# Editing a nanobody against a bacterial nucleotidyl transferase domain

A methionine, with its flexible, hydrophobic side chain, sits in a loop just before the end of the target chain. It marks the site where a nanobody is modelled against our target, a bacterial polymerase nucleotidyl transferase domain-containing protein. Every structure and outcome here is a model's prediction, untested by experiment.

Target sequence: MDKAKIETILKELKERLTEIYGEDLIEIVLYGSYARGEASEDSDIDIFVLLKKVKNPFKERQKFAQIVWELSLKNDIVISALPVEYEQFQNKSLPIFCQAREEGVMI

Starting nanobody: QVQLQESGGGLVQPGGSLRLSCAASGSISSINTMGWYRQPPGKQREWVATINRYDITIYADSVKGRFAISRDNAKNTVYLQMNDLKPEDTAVYYCNARDIFDQSWGQGTQVTVSS

Co-folded model of the target and the binder:
Amino acid sequence: MDKAKIETILKELKERLTEIYGEDLIEIVLYGSYARGEASEDSDIDIFVLLKKVKNPFKERQKFAQIVWELSLKNDIVISALPVEYEQFQNKSLPIFCQAREEGVMI
Amino acid sequence: QVQLQESGGGLVQPGGSLRLSCAASGSISSINTMGWYRQPPGKQREWVATINRYDITIYADSVKGRFAISRDNAKNTVYLQMNDLKPEDTAVYYCNARDIFDQSWGQGTQVTVSS
């Protein structure tokens, strides 16, 4: 999948998320194989959705699950989008957050 | 496609300060993510700080509270203000710009913190 198509998909995702969250959306961060330049045809697009507050990650994910599903089906890809509180992303030492901070591409 | 040039490195005593600069040129319109990495003597390159075009910043734990990354919108330049420098901050500091599938590195600038 070429860079221009990924950028178009992620731009649309960010626009749709901004409609839901407004200023509560801090950023979306692309991580994983796409961020490393190692993605193949079968690779997932791995995204953290950084928000000001996340009380319940499962309920938060449900707020945008349909958007992610629609974009995934429309473009015949798999988007893995997880909501994360920005302060936790900054401060927690979980391996996946560390990797995303070091390798991630902000959109 | 993006060219990066670092400057501002040098020799400084422990507790001192330095400000690094990274000027970006070339195909910069698509670049949202810029940052600093460092390679200490005999060690692997490690991440230091990242900033996006909207001034969202993130820092490695080892530099939080001492280093500050910032940008100048008019000059396409990213800065790293380094305060309270310690011998373990001695490294070659590299500027990085990243995009989907792509990244660019500068040539590096040496920072030495020594008595």
């Amino acid at each position: 999948m070429d860079k221009a198509k990924i950028e178009t998909i992620l731009k649309e995702l960010k626009e749709r998320l901004t409609e839901i969250y407004g200023e509560d959306l801090i950023e979306i961060v692309l991580y994983g194989s796409y961020a490393r330049g190692e993605a193949s045809e079968d690779s997932d697009i791995d995204i953290f959705v950084l928000l000001k507050k996340v009380k319940n990650p499962f309920k938060e994910r449900q707020k945008f699950a349909q958007i992610v599903w629609e974009l995934s089906l429309k473009n015949d890809i798999v988007i893995s989008a997880l909501p994360v509180e920005y302060e936790q992303f900054q401060n927690k030492s979980l391996p996946i957050f560390c990797q995303a901070r070091e390798e991630g591409v902000m959109i | 496609q993006v060219q990066l040039q670092e400057s501002g490195g040098g020799l400084v005593q422990p507790g001192g300060s330095l400000r690094l600069s990274c000027a970006a040129s070339g195909s910069i319109s698509s670049i949202n993510t810029m940052g600093w990495y460092r390679q200490p003597p005999g060690k692997q390159r490690e991440w230091v700080a990242t900033i996006n075009r909207y001034d969202i910043t993130i820092y490695a734990d080892s530099v939080k509270g001492r280093f500050a990354i910032s940008r100048d919108n008019a000059k396409n330049t990213v800065y790293l203000q380094m305060n309270d420098l310690k011998p373990e901050d001695t490294a070659v500091y590299y500027c990085n710009a990243r995009d989907i599938f792509d990244q660019s590195w500068g040539q590096g600038t040496q920072v030495t913190v020594s008595s």

Numbering runs sequentially along each chain, not by an antibody scheme. All edits are in the binder. Each design is built on and compared with the reference, initially the starting nanobody, and its edits are kept only if it becomes the new reference.

## 1. N52W and I58D

Problem: In CDR2, Asn52 hydrogen-bonds to target Glu27 and rests on Met106, while Ile58 meets target Phe89, Gln90, Arg101 and Met106. What do N52W and I58D do?

Solution: The design is a poorer predicted binder, with no reliable placement. Tryptophan may crowd a small polar site, and aspartate brings charge to a partly hydrophobic patch.

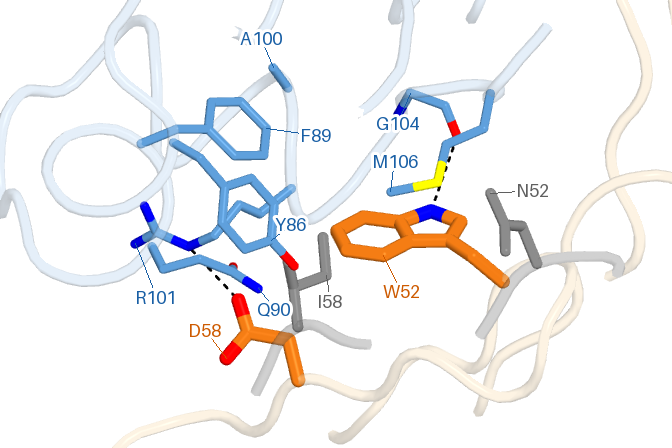
N52W and I58D near target Phe89, Arg101 and Met106, with old side chains gray, new ones orange and target residues blue. Each close-up shows one of several predicted models, with close polar atoms joined by dashes; the text counts only contacts that most of the models share.

## 2. T57N and I100L

Problem: The backbone of Thr57 in CDR2 hydrogen-bonds to target Tyr86 and Gln90. Ile100 in CDR3 lies against target Ile6, Glu7 and Leu30. How do T57N and I100L fare?

Solution: Binding is less likely, by the model. The docking is too uncertain to show which edit matters.

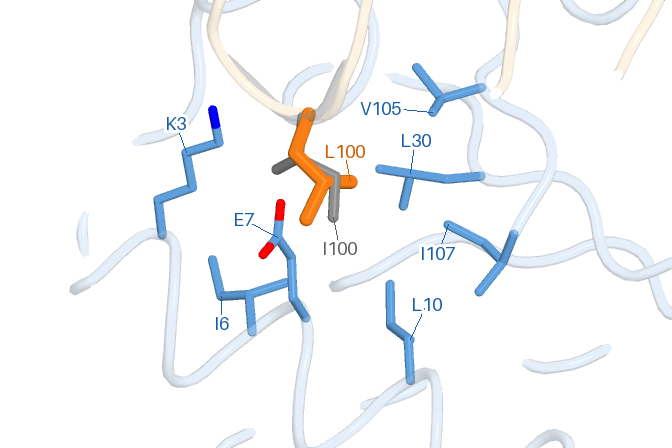
I100L beside target Ile6, Glu7 and Leu30.

## 3. T33K and N52F

Problem: Thr33 in CDR1 hydrogen-bonds to the backbone of target Met106, and Asn52 to target Glu27. What follows from T33K with N52F?

Solution: The pair is predicted to be harmful, and no dependable complex emerges. Both side chains grow, and phenylalanine cannot supply asparagine's hydrogen bond.

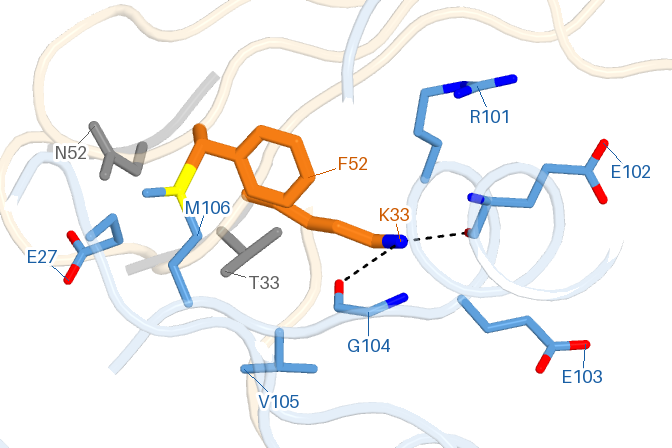
T33K and N52F near target Glu27 and Met106.

## 4. I100F and F101W

Problem: In CDR3, Ile100 touches target Ile6, Glu7 and Leu30, and Phe101 touches target Asp2, Lys3, Ile6 and Tyr34. What comes of I100F and F101W?

Solution: This design is expected to be a stronger binder and becomes the reference. Phe100 adds target Lys3 and Ile107, while Trp101 meets target Lys3, Tyr34 and Gly37. Binder Arg98 gains a hydrogen bond to the target's Ala35 backbone, though CDR1 trades hydrogen bonds for packing. Larger rings probably cover this surface more fully.

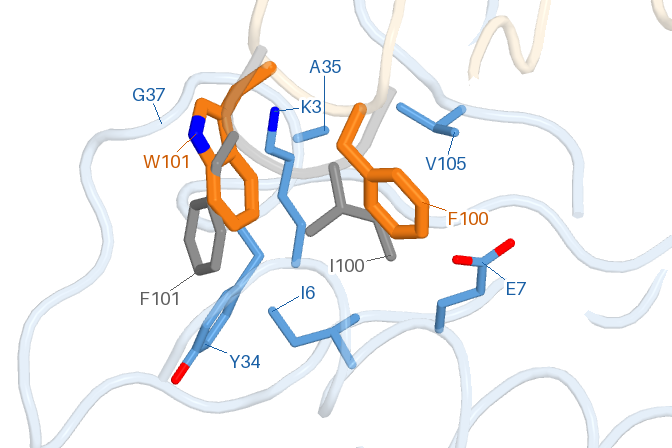
I100F and F101W among target Lys3, Ile6, Tyr34 and Gly37.

## 5. D99Y and W101F

Problem: Asp99 in CDR3 forms a salt bridge with target Lys3, and Trp101 rests on target Lys3, Tyr34 and Gly37. What happens with D99Y and W101F?

Solution: A weaker binder is expected. The nanobody docks differently, with Tyr99 grazing target Met106 and Phe101 moving to target Leu10, Leu30 and Val105. Losing the salt bridge and the larger ring may unseat the loop.

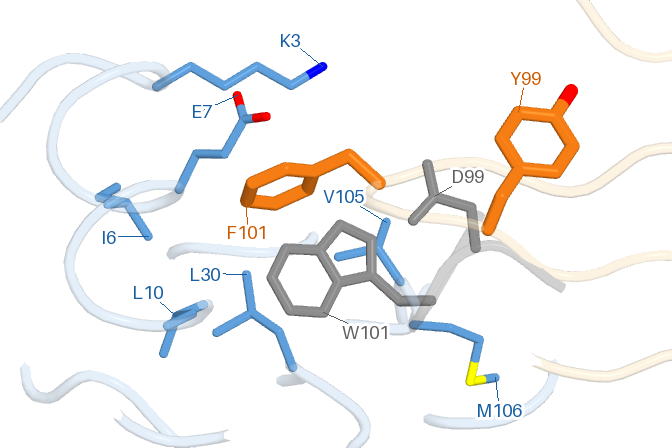
W101F and D99Y near target Lys3, Leu30 and Met106, with the old binder laid onto the new pose.

## 6. R98K and W101Y

Problem: Arg98 in CDR3 hydrogen-bonds to the backbone of target Ala35 and Glu103, and Trp101 covers target Tyr34 and Gly37. How do R98K and W101Y compare?

Solution: By the model, the design is far less likely to bind, and its position is unresolved. Lysine keeps the charge but lacks arginine's forked hydrogen-bonding group, and tyrosine offers less surface. Either could matter.

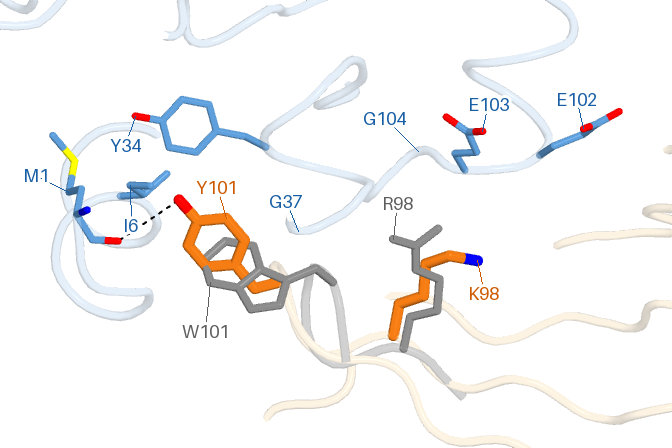
W101Y and R98K near target Tyr34, Gly37 and Glu103.

## 7. I58L and D102S

Problem: Ile58 contacts target Phe89, Gln90 and Arg101, while Asp102 in CDR3 forms a salt bridge with target Lys3. What is the effect of I58L and D102S?

Solution: The result is a much poorer predicted binder that the model cannot place with confidence. Serine cannot form the salt bridge, a plausible cause.

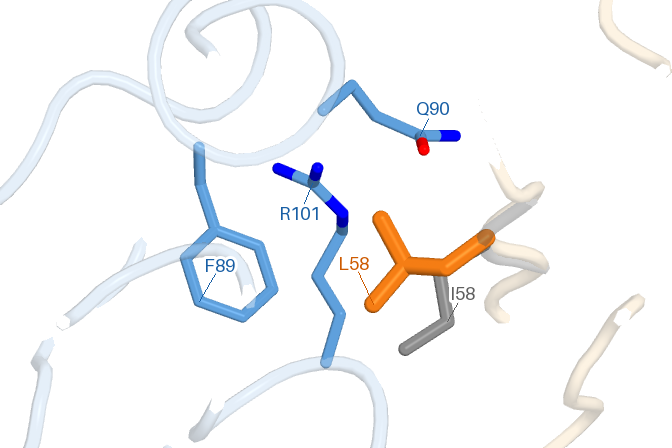
I58L by target Phe89, Gln90 and Arg101, with the variant laid onto the earlier design's pose.

## 8. D99H and F100Y

Problem: Asp99 pairs with target Lys3, and Phe100 touches target Lys3, Ile6, Glu7, Leu30 and Ile107. What do D99H and F100Y bring?

Solution: Together they are predicted to be harmful. His99 only brushes target Glu7, and Tyr100 keeps just Glu7 and Ile107. The salt bridge is gone, and a hydroxyl may suit the hydrophobic patch poorly.

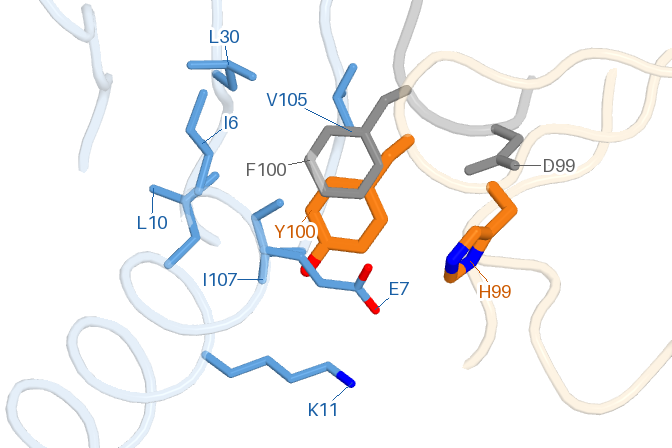
F100Y and D99H near target Ile6, Glu7 and Ile107.

## 9. I58L and Y59R

Problem: Ile58 rests on target Phe89, Gln90 and Arg101, while its CDR2 neighbour Tyr59 skims the last two. How does I58L fare with Y59R?

Solution: The design is a far better predicted binder and becomes the reference. Leu58 meets target Phe89, Arg101 and Met106. Arg59 hydrogen-bonds to target Gln90 and Asn91, which may outweigh its nearness to the like-charged Arg101. Leucine is evidently tolerated here, casting suspicion on D102S in design 7.

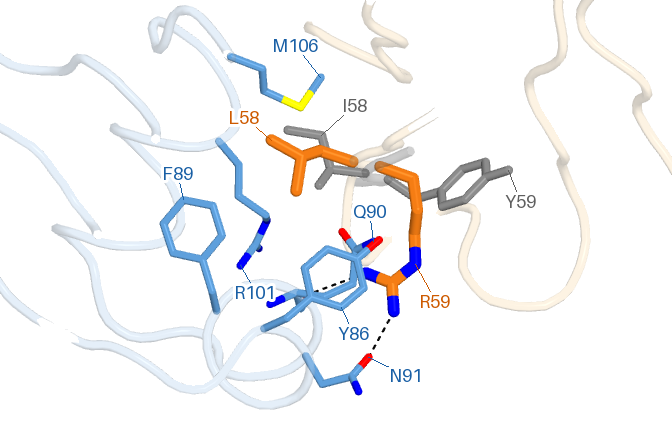
I58L and Y59R beside target Phe89, Gln90, Asn91 and Met106.

## 10. I56S and L58Y

Problem: Ile56 in CDR2 lies on target Ile26, Glu27 and Met106, and Leu58 on target Phe89, Arg101 and Met106. What follows from I56S and L58Y?

Solution: The design is less likely to bind, by the model. Both new residues hydrogen-bond to target Glu27, but binder Thr57 and Arg59 lose their backbone hydrogen bonds. The new bonds apparently do not repay that loss and the missing isoleucine packing.

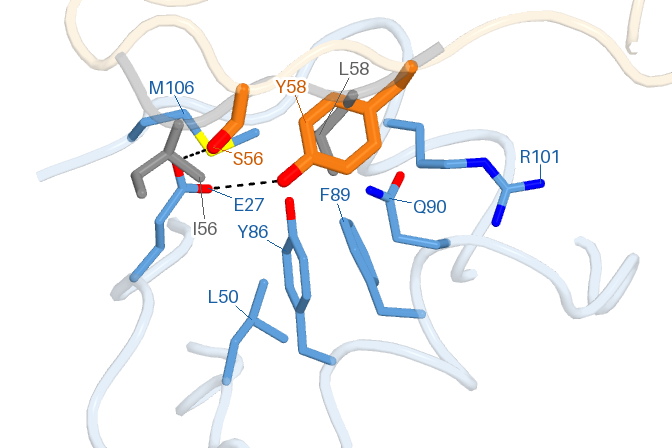
L58Y and I56S near target Glu27, Phe89 and Met106.

## 11. L58F and R59Y

Problem: Leu58 sits against target Phe89, Arg101 and Met106, and Arg59 bonds to target Gln90 and Asn91. What do L58F and R59Y do?

Solution: The pair is predicted to be harmless but no advance, so the reference stays. In a shifted pose, Phe58 reaches target Leu50 and Tyr86, and Tyr59 keeps only a backbone bond to target Gln90. New packing may offset the lost hydrogen bonds.

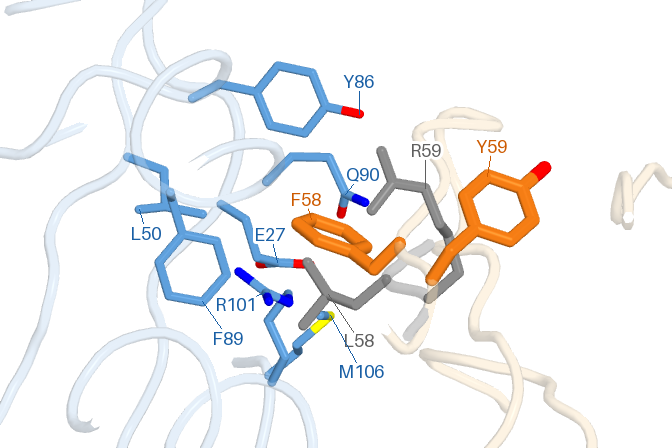
L58F and R59Y near target Leu50, Tyr86, Phe89 and Gln90.

## 12. N52D and R59S

Problem: Asn52 hydrogen-bonds to target Glu27, and Arg59 to target Gln90 and Asn91. What comes of N52D with R59S?

Solution: This is expected to be a much weaker binder. Asp52 puts like charge beside target Glu27, and Ser59 hardly reaches Gln90. Binder Asp61, in the framework, also loses target Ser93 and Arg101. Repulsion and lost bonds probably both contribute.

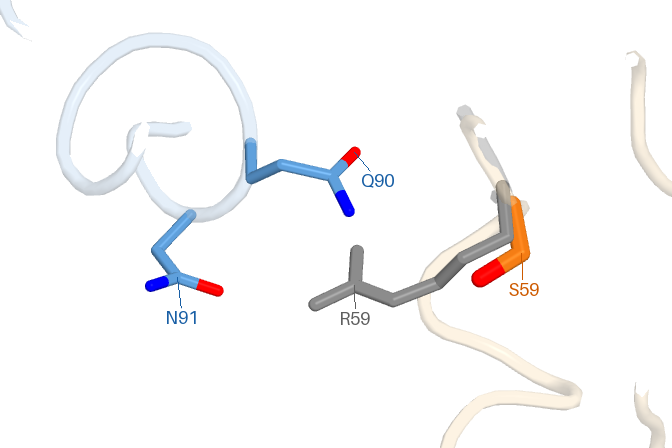
R59S beside target Gln90 and Asn91.

## 13. R98Y and F100V

Problem: Arg98 bonds to the backbone of target Ala35 and Glu103, and Phe100 spans target Ile6, Leu30 and Ile107. How do R98Y and F100V fare?

Solution: They are predicted to be very harmful, leaving no trustworthy docking. Tyrosine is unlikely to reproduce arginine's bonds, and valine may be too short for the patch.

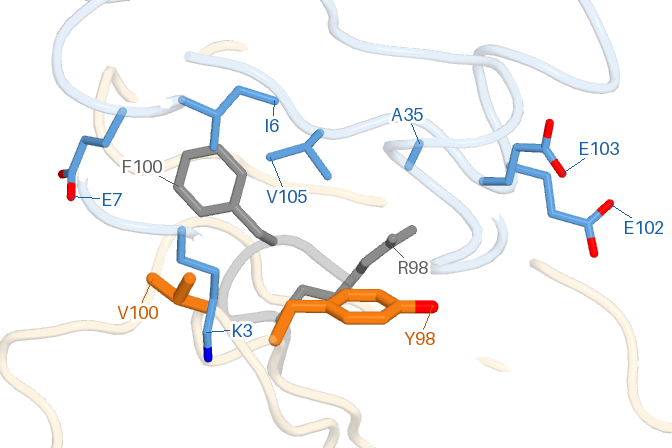
F100V and R98Y near target Ile6, Ala35 and Glu103, with the variant laid onto the earlier design's pose.

## 14. T33S and T57L

Problem: Thr33 leans on target Met106, and Thr57 bonds through its backbone to target Tyr86 and Gln90. What happens with T33S and T57L?

Solution: The design is more likely to bind, by the model, and becomes the reference. Ser33 grazes target Met106, Leu57 keeps the backbone bonds, and binder Phe100 adds target Val105. These small changes do not clearly explain the gain.

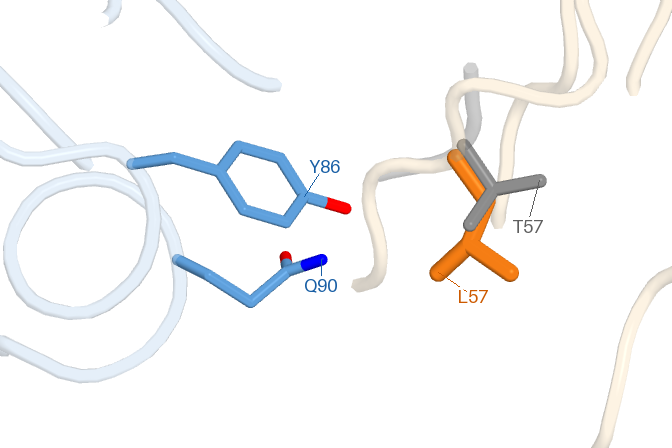
T57L beside target Tyr86 and Gln90.

## 15. S33A and Y54M

Problem: Ser33 brushes target Met106, and Tyr54 in CDR2 brushes target Lys14, Glu27 and Ile107. What is the effect of S33A and Y54M?

Solution: A far poorer predicted binder results. Neither new residue holds a steady contact, and binder Arg98 loses its bonds to the target backbone. The old residues may help position the loops indirectly.

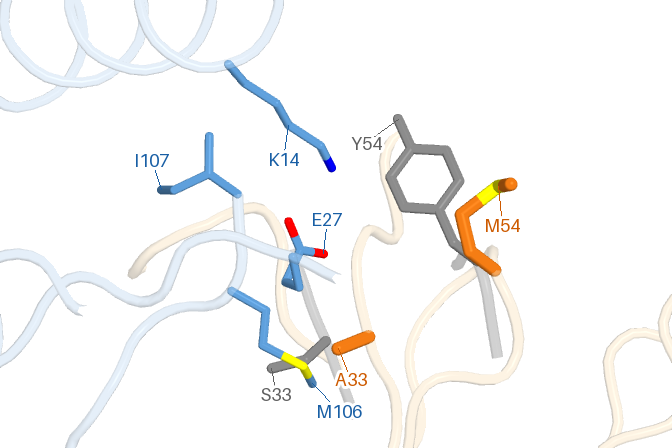
Y54M and S33A near target Lys14, Glu27, Met106 and Ile107.

## 16. L58S and F100W

Problem: Leu58 contacts target Phe89, Arg101 and Met106, while Phe100 covers the patch around target Ile6 and Leu30. What do L58S and F100W bring?

Solution: Binding is much less likely, by the model. Trp100 keeps the same partners, but Ser58 gives up target Phe89 and Met106 while hydrogen-bonding to Gln90. Lost hydrophobic contact is the likelier cause, though it is not isolated.

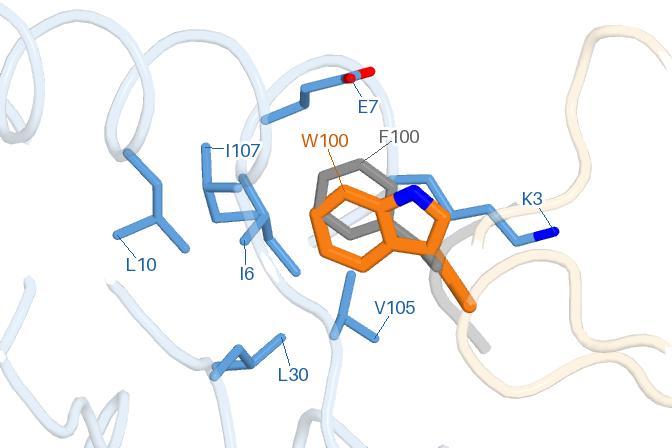
F100W among target Ile6, Leu30, Val105 and Ile107.

## 17. L58M and D99E

Problem: Leu58 touches target Phe89, Arg101 and Met106, and Asp99 pairs with target Lys3. How do L58M and D99E compare?

Solution: The design is expected to be a far weaker binder. Met58 keeps leucine's partners, but Glu99 finds no stable contact, and binder Arg59 loosens from target Gln90. The salt bridge seems to depend on length as well as charge.

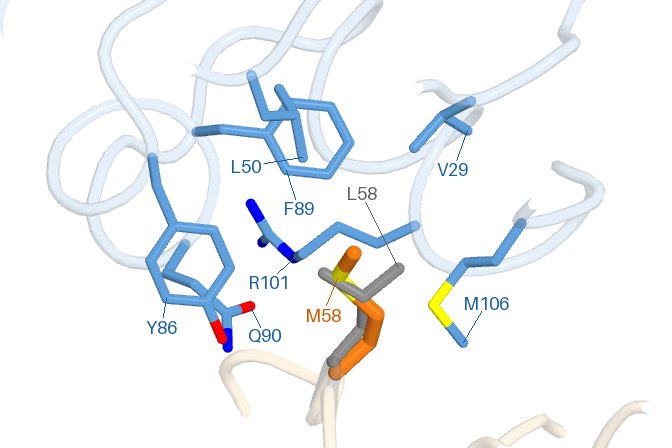
L58M near target Phe89, Arg101 and Met106.

## 18. L58I and W101F

Problem: Leu58 meets target Phe89, Arg101 and Met106, and Trp101 meets target Asp2, Lys3, Ile6, Tyr34 and Gly37. What follows from L58I and W101F?

Solution: These edits are predicted to be very harmful. Ile58 exchanges target Met106 for Gln90, and Phe101 leaves target Tyr34 and Gly37 for Leu30 and Val105. Binder Leu57 also loses its bond to target Gln90. Altered shapes may disturb both loops.

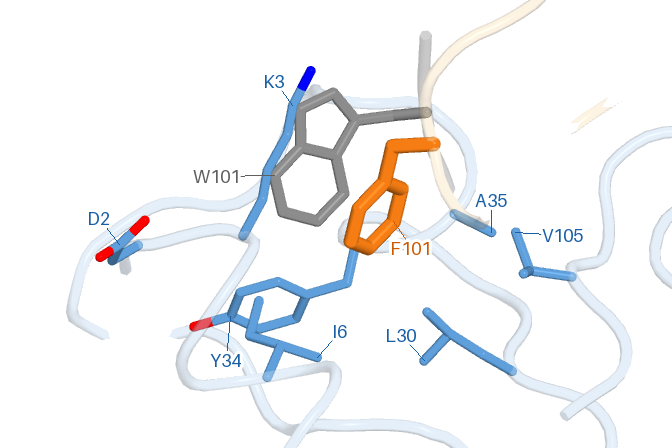
W101F among target Lys3, Ile6, Leu30 and Tyr34.

## What this target wants

Design 14 is the best overall, a far better predicted binder than the start, with a confidently modelled interface. It carries T33S, T57L, I58L, Y59R, I100F and F101W.

Final nanobody: QVQLQESGGGLVQPGGSLRLSCAASGSISSINSMGWYRQPPGKQREWVATINRYDILLRADSVKGRFAISRDNAKNTVYLQMNDLKPEDTAVYYCNARDFWDQSWGQGTQVTVSS

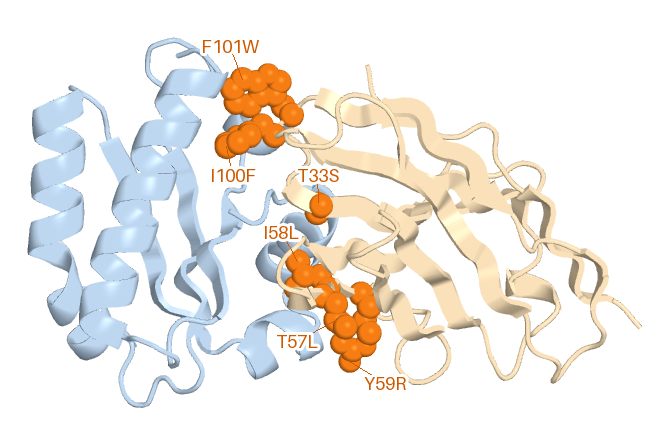
The final complex, with the target pale blue, the binder pale orange and side chains changed from the start as orange spheres.

Because edits come in pairs, individual preferences are inferences. In CDR3, the predictions favor Phe100 on the hydrophobic patch of target Ile6, Leu30, Val105 and Ile107, and Trp101 against target Tyr34 and Gly37. Around these rings, they favor Asp99 and Asp102 paired with target Lys3, and Arg98 bonded to the target backbone.

In CDR2, they favor neutral, polar Asn52 beside target Glu27, hydrophobic Ile56 and Leu58 around target Met106, and Arg59 at target Gln90 and Asn91. Phe58 with Tyr59 does about as well. Position 57 bonds through its backbone and accepts leucine. Framework Trp47 and Asp61 add support at target Arg101.

The predictions argue against bulk or negative charge at binder position 52, small polar residues at 56 or 58, and smaller rings at 101. They also caution against replacing Arg98 or Asp99 even with like charges, or assuming that lightly touching residues such as Ser33 and Tyr54 are free to change.